The target is 4a-hydroxytetrahydrobiopterin dehydratase from Aquificaceae.

Target sequence: MSAEGKPKVYTPEELKSILSELPEWKLQDGYLTREIRLKNFTQVMMLLNAIAYLAEAYWHHPDVCLGFKHMVIKLKTHELDAITERDCILAKEIERLISLYQSRQ

Starting minibinder sequence: GDDDDDGRVERRILYDDEKGRYVILIVPANATPSERLFIDYLEEAMIAAGKLNRSKKRGDSKEEIEKNQKLFEEKHKEFYEFLESQ

All structures and binding outcomes described here are computed, not measured.

The first mutant, V23→E/Y80→K, is predicted to weaken binding greatly relative to the starting design. In the binder's second helix, Y80 lies against target R96 and L100, while V23 in its second strand grazes target E56. The mutant cannot be placed reliably on the target. Repulsion is a plausible cause, since the swaps would put glutamate near glutamate and lysine near arginine.

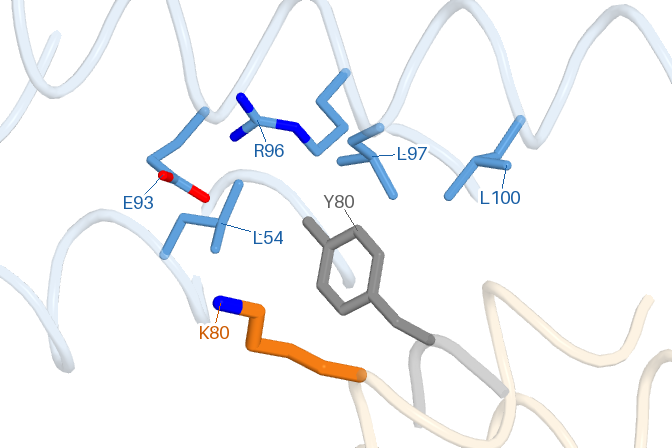
Binder Y80→K near target R96, L97 and L100, with the old side chain gray, the new one orange and target residues blue. Dashes in these pictures mark polar contacts in a single prediction; the text goes by what most predictions agree on, which may be fewer bonds.

With N30→S/F38→W/K56→Y/Q86→N, predicted affinity falls steeply. F38, in the binder's first helix, fits against target M46, A50 and Y101, and the bulkier tryptophan loses A50. In the binder's loops, S30 gains a hydrogen bond to target T42, and N86 trades packing against target R104 for a backbone hydrogen bond. Binder position 56 has no lasting contact either way. A poorer fit at 38 may contribute, though no swap is isolated.

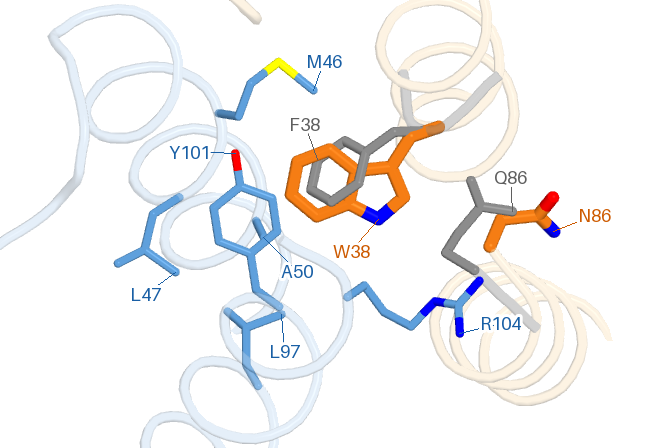
Binder F38→W and Q86→N, with target M46, A50, Y101 and R104.

K19→R/E84→K leaves predicted binding about the same. The new loop arginine reaches target W59. In the binder's second helix, E84 gives up its salt bridge to target R96 and its backbone hydrogen bond to R104, and the lysine puts a like charge near R96. Gain and loss may cancel, or both may matter little.

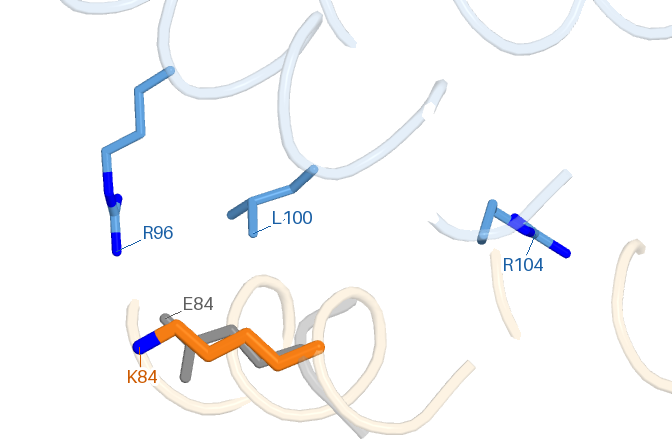
Binder E84→K beside target R96, L100 and R104.

The mutant L25→V/P28→F/Y80→L/L83→R is a far poorer predicted binder. In the binder's second strand, L25 meets target N49, and P28 meets target T42 and M46. Binder Y80 and L83 both cover target L100. With two contact patches altered at once, no dependable bound arrangement emerges, so the loss cannot be traced to one swap.

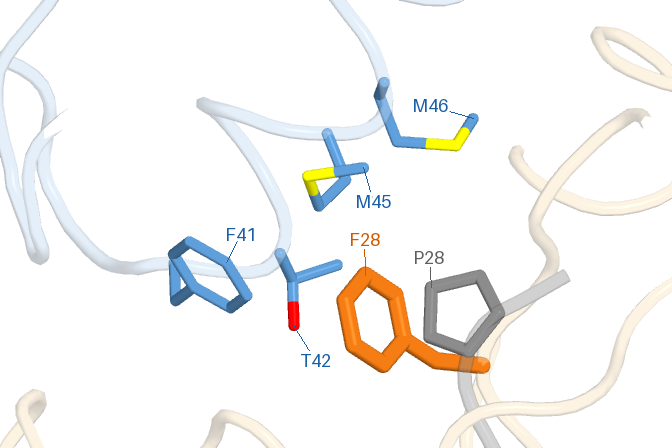
Binder P28→F near target T42, M45 and M46.

R21→K/H76→T is predicted to diminish binding sharply. Binder R21, in the second strand, pairs with target E56 and leans on W59, whereas lysine holds neither. In the second helix, threonine keeps the histidine's hydrogen bond to target Y53 but loses its packing, and binder M46 leaves target E56. A hydrogen bond alone may be a poor substitute for the histidine ring, although the lost salt bridge could also account for the result.

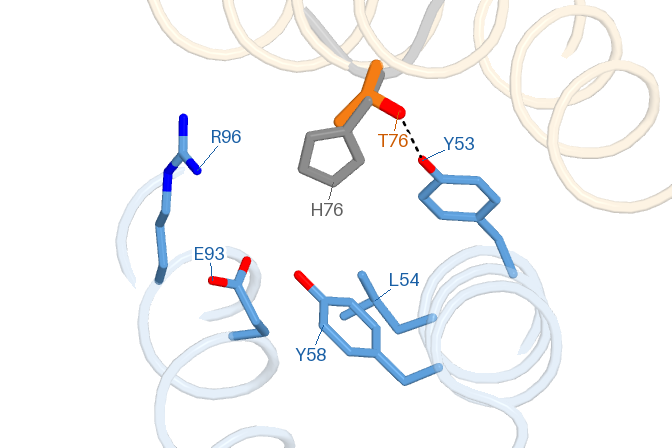
Binder H76→T with target Y53, L54 and E93.

The modelled interaction gets much weaker with D16→E/I39→H/L42→F/M46→Y. In the binder's first helix, L42 spans target N49, A50 and Y53, and phenylalanine loses Y53. Binder H39 keeps its predecessor's partners, Y46 adds target A52, and position 16 stays off the interface. Binder F79 also picks up target Y53. The contacts do not clearly explain so large a drop, but three new rings on one helix face may crowd it.

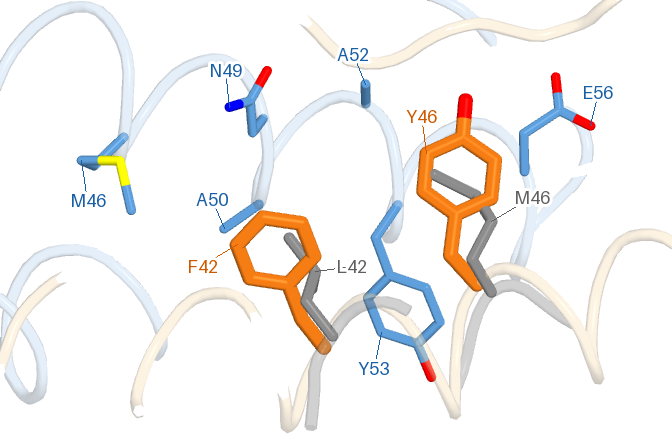
Binder L42→F and M46→Y facing target N49, A50, A52, Y53 and E56.

D2→N/F72→L is predicted to strengthen binding, and this mutant replaces the starting design as the current lead. Leucine, in the binder's second helix, touches target Y53 and A57 just as phenylalanine does, and binder A49 now reaches target E56. The smaller side chain may let the helices settle more closely. Binder loop position 2 has no lasting contact, but both swaps are carried forward.

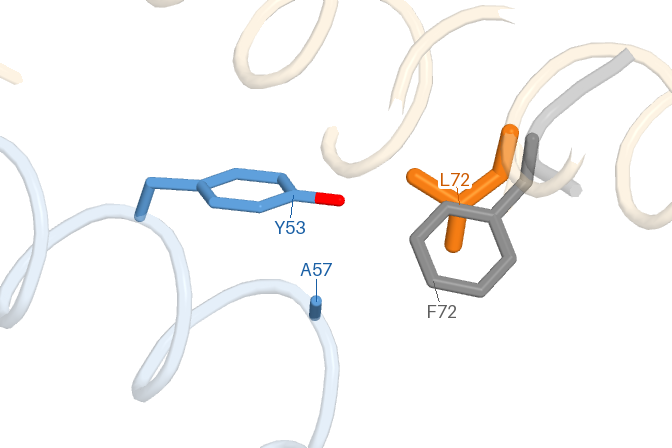
Binder F72→L against target Y53 and A57.

For L42→T/L83→W, predicted affinity falls far below that of the current lead. The tryptophan in the second helix reaches target A50, L97, L100 and Y101, much more than leucine does, and several contacts appear elsewhere. Yet the short, polar threonine loses target A50 and Y53, and binder I39 slips off target N49. Added contacts seem unable to repay lost central packing, though the bulky tryptophan may carry its own cost.

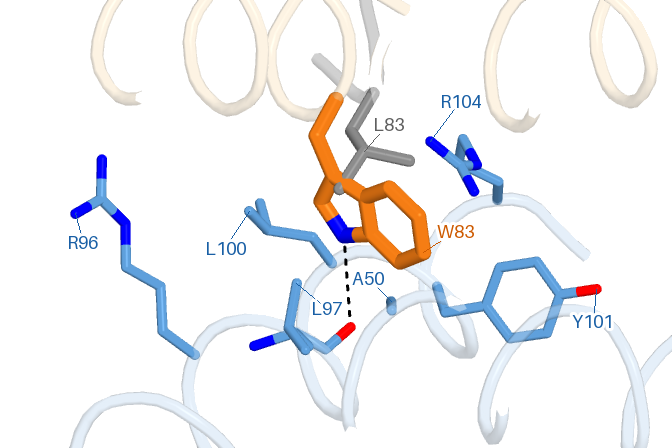
Binder L83→W among target A50, L97, L100 and Y101.

D6→E/L14→I/D16→K/I26→F is predicted to boost binding, and all four swaps join the current lead. Of these positions, only 26, in the second strand, consistently touches the target. Phenylalanine retains the contact with target M45 and the backbone hydrogen bond to N49 while extending to L48. Binder V9, P28 and L83 also gain contacts with target M45, M46 and Y101, respectively. Fuller burial of this nonpolar surface is a likely explanation, although the other swaps may help indirectly.

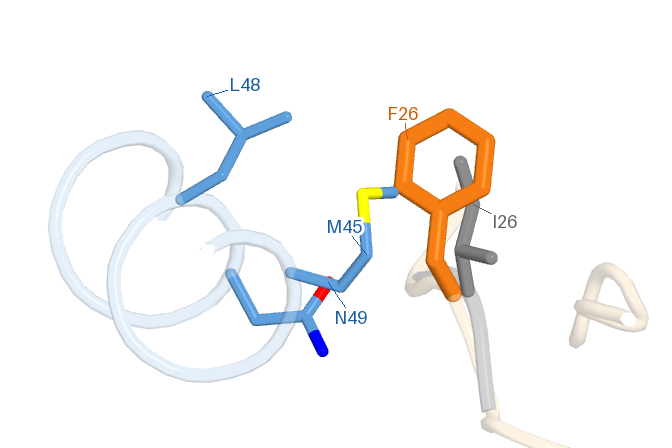
Binder I26→F beside target M45, L48 and N49.

The modelled interaction is essentially unchanged by F26→Y/N30→T/K57→R/L72→V, so the current lead stays. Tyrosine preserves the contacts of binder F26, and arginine in the first helix rests on target W59 as lysine does. Binder T30 loses a hydrogen bond to target T42, and V72 only brushes target Y53. Either ring appears acceptable at binder position 26.

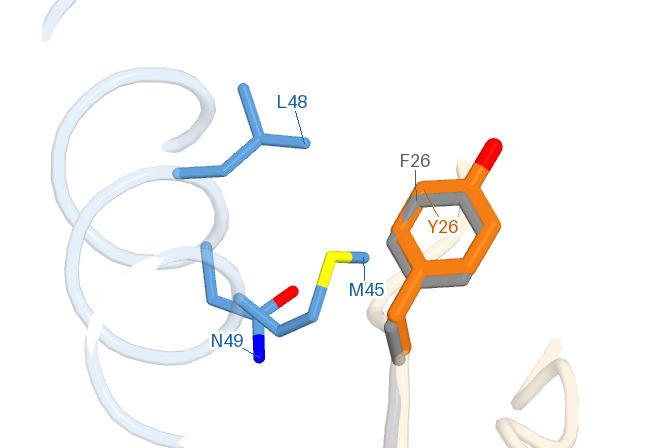
Binder F26→Y with target M45, L48 and N49.

P28→W/L42→S makes a much poorer predicted binder. Tryptophan adds a contact with target M45, but nearby binder L25 and F26 lose their packing against target N49 and L48, and binder Y15 loses its hydrogen bond to target E56. Serine hydrogen-bonds to target N49 but supplies none of leucine's packing. As with threonine, a small polar residue at binder position 42 accompanies a large loss, though neither is tested alone.

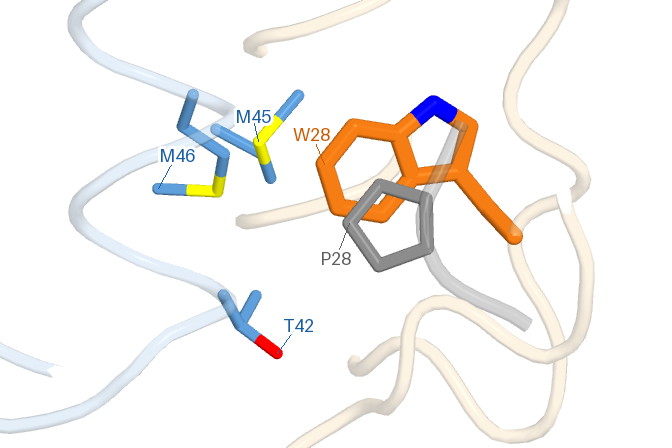
Binder P28→W near target T42, M45 and M46.

L25→R/L72→M is predicted to weaken binding substantially. Arginine fails to hold target N49, and methionine loses target A57 and only skims Y53. Binder V9, Y15 and F26, all in the strands, each lose a contact too. Because a similar retreat by binder V72 is tolerated, the charge at 25 is the likelier cause, perhaps by unsettling the sheet against the target.

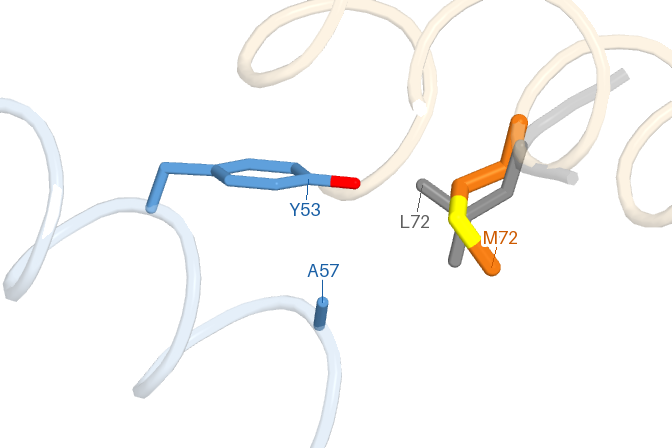
Binder L72→M beside target Y53 and A57.

With K57→S/E84→K, predicted affinity holds roughly level. Serine gives up the contact with target W59. Lysine again sits near the positive target R96, keeping L100 but losing the backbone hydrogen bond to R104. With no evident gain to offset these losses, both binder positions appear to contribute little.

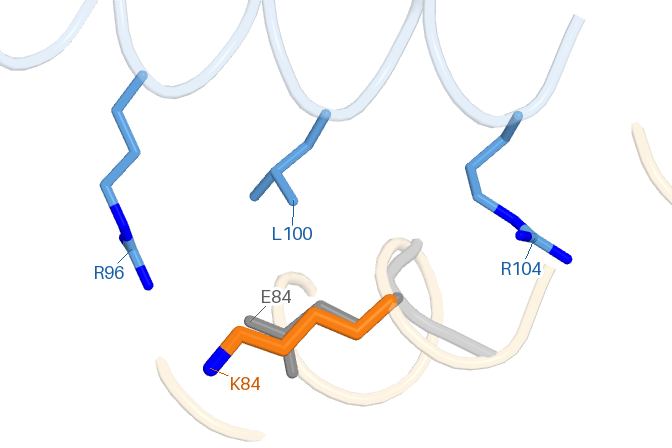
Binder E84→K with target R96, L100 and R104.

The modelled interaction gets weaker with L25→V/Y80→L. Valine still meets target N49, but leucine scarcely reaches target R96 and L100, which the tyrosine covers. Farther along that helix, binder L83 loses target Y101 and E84 loses its bond to target R104. The long aromatic side chain may therefore help seat the whole helix end, although a cost from valine cannot be excluded.

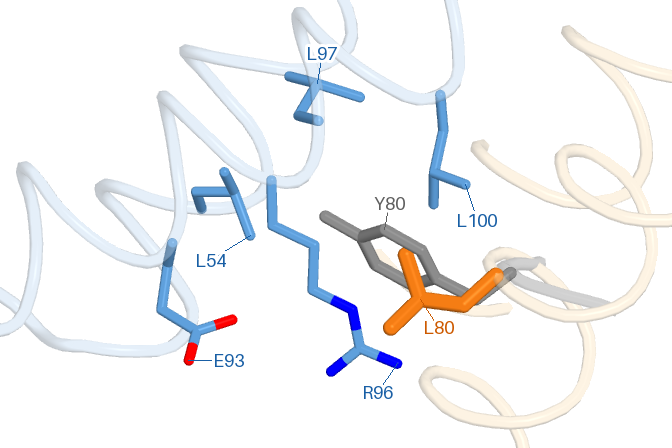
Binder Y80→L near target R96, L97 and L100.

Y15→F/E35→A/F38→H/I39→K is predicted to diminish binding greatly. Binder E35, F38 and I39 surround target M46 from the first helix. Alanine hardly reaches it and lysine leaves it, while histidine keeps it and hydrogen-bonds to target Y101 but loses A50. In the first strand, F15 lacks the hydroxyl that bonds to target E56 and meets L48 and V64 instead. The binder shifts, and its F26 loses the backbone bond to target N49. Uncovering the nonpolar methionine may contribute to this rearrangement.

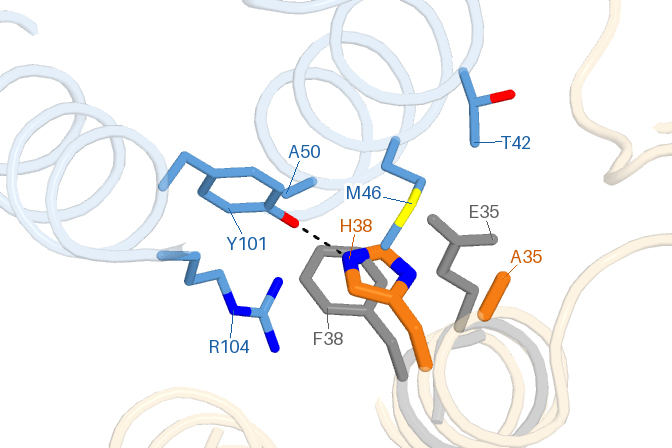
Binder F38→H and E35→A around target M46, A50 and Y101.

L25→M/F79→M is about as good a predicted binder as the current lead. Methionine at 25 maintains the packing against target N49 that arginine loses, consistent with a need for a nonpolar chain there. At 79, in the second helix, methionine touches target Y53 instead of L97, apparently exchanging one hydrophobic contact for another.

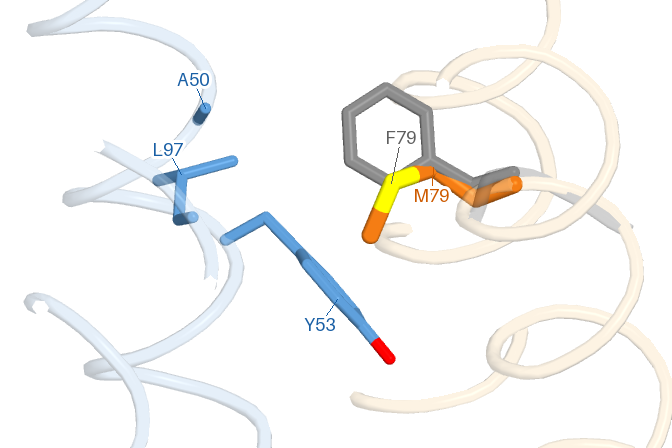
Binder F79→M with target A50, Y53 and L97.

N30→K/L42→I/M46→V/E84→L brings little change in predicted affinity. Isoleucine keeps target N49, A50 and Y53, unlike the other replacements for binder L42, probably because it matches leucine in size and hydrophobicity. Binder K30 loses the hydrogen bond to target T42, V46 retains only target Y53, and L84 leaves target L100. These losses seem affordable, perhaps helped by a new contact between binder P28 and target M45.

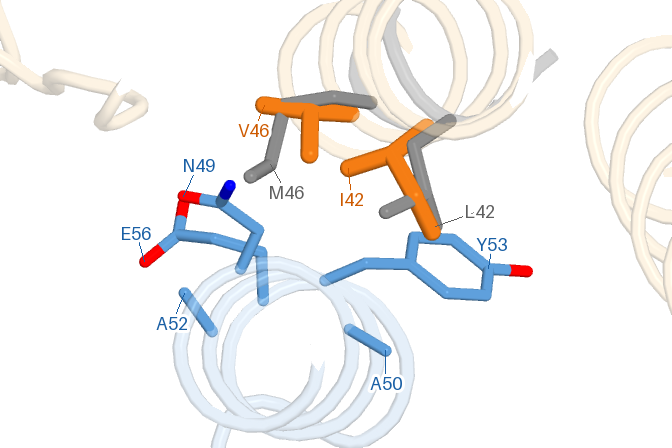
Binder L42→I and M46→V facing target N49, A50, A52, Y53 and E56.

The best design overall thus carries D2→N/F72→L and D6→E/L14→I/D16→K/I26→F. It is a far better predicted binder than the starting design, and its interface is modelled with confidence.

Final sequence: GNDDDEGRVERRIIYKDEKGRYVILFVPANATPSERLFIDYLEEAMIAAGKLNRSKKRGDSKEEIEKNQKLLEEKHKEFYEFLESQ

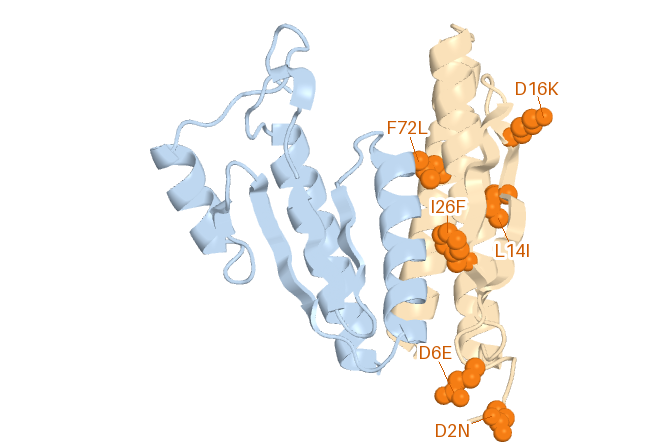
The final complex, with the target pale blue, the binder pale orange and side chains that differ from the start as orange spheres.

The predictions favor a binder that covers the target's helical surface from M45 to A57, and the patch around L100, with closely fitted, mostly nonpolar side chains. Since every mutant combines swaps, the preferences at single positions are inferences. At the center, binder position 42 suits leucine or isoleucine against target N49, A50 and Y53, while binder F38 and I39 cover target M46. The binder's second strand suits leucine or methionine at 25, proline at 28, and phenylalanine or tyrosine at 26, which reaches target L48 and keeps the backbone bond to N49. In the binder's second helix, the favored arrangement has L72 and H76 on target Y53, and Y80 across target R96 and L100.

Binder positions 30, 57 and 84 appear permissive, even to changes of charge. The predictions disfavor small polar residues at binder position 42, positive charges at 25, 39 and 80, and a shorter side chain at 80. Larger rings at 28, 38, 42 and 83 occur only in much poorer predicted binders, even where they touch more of the target.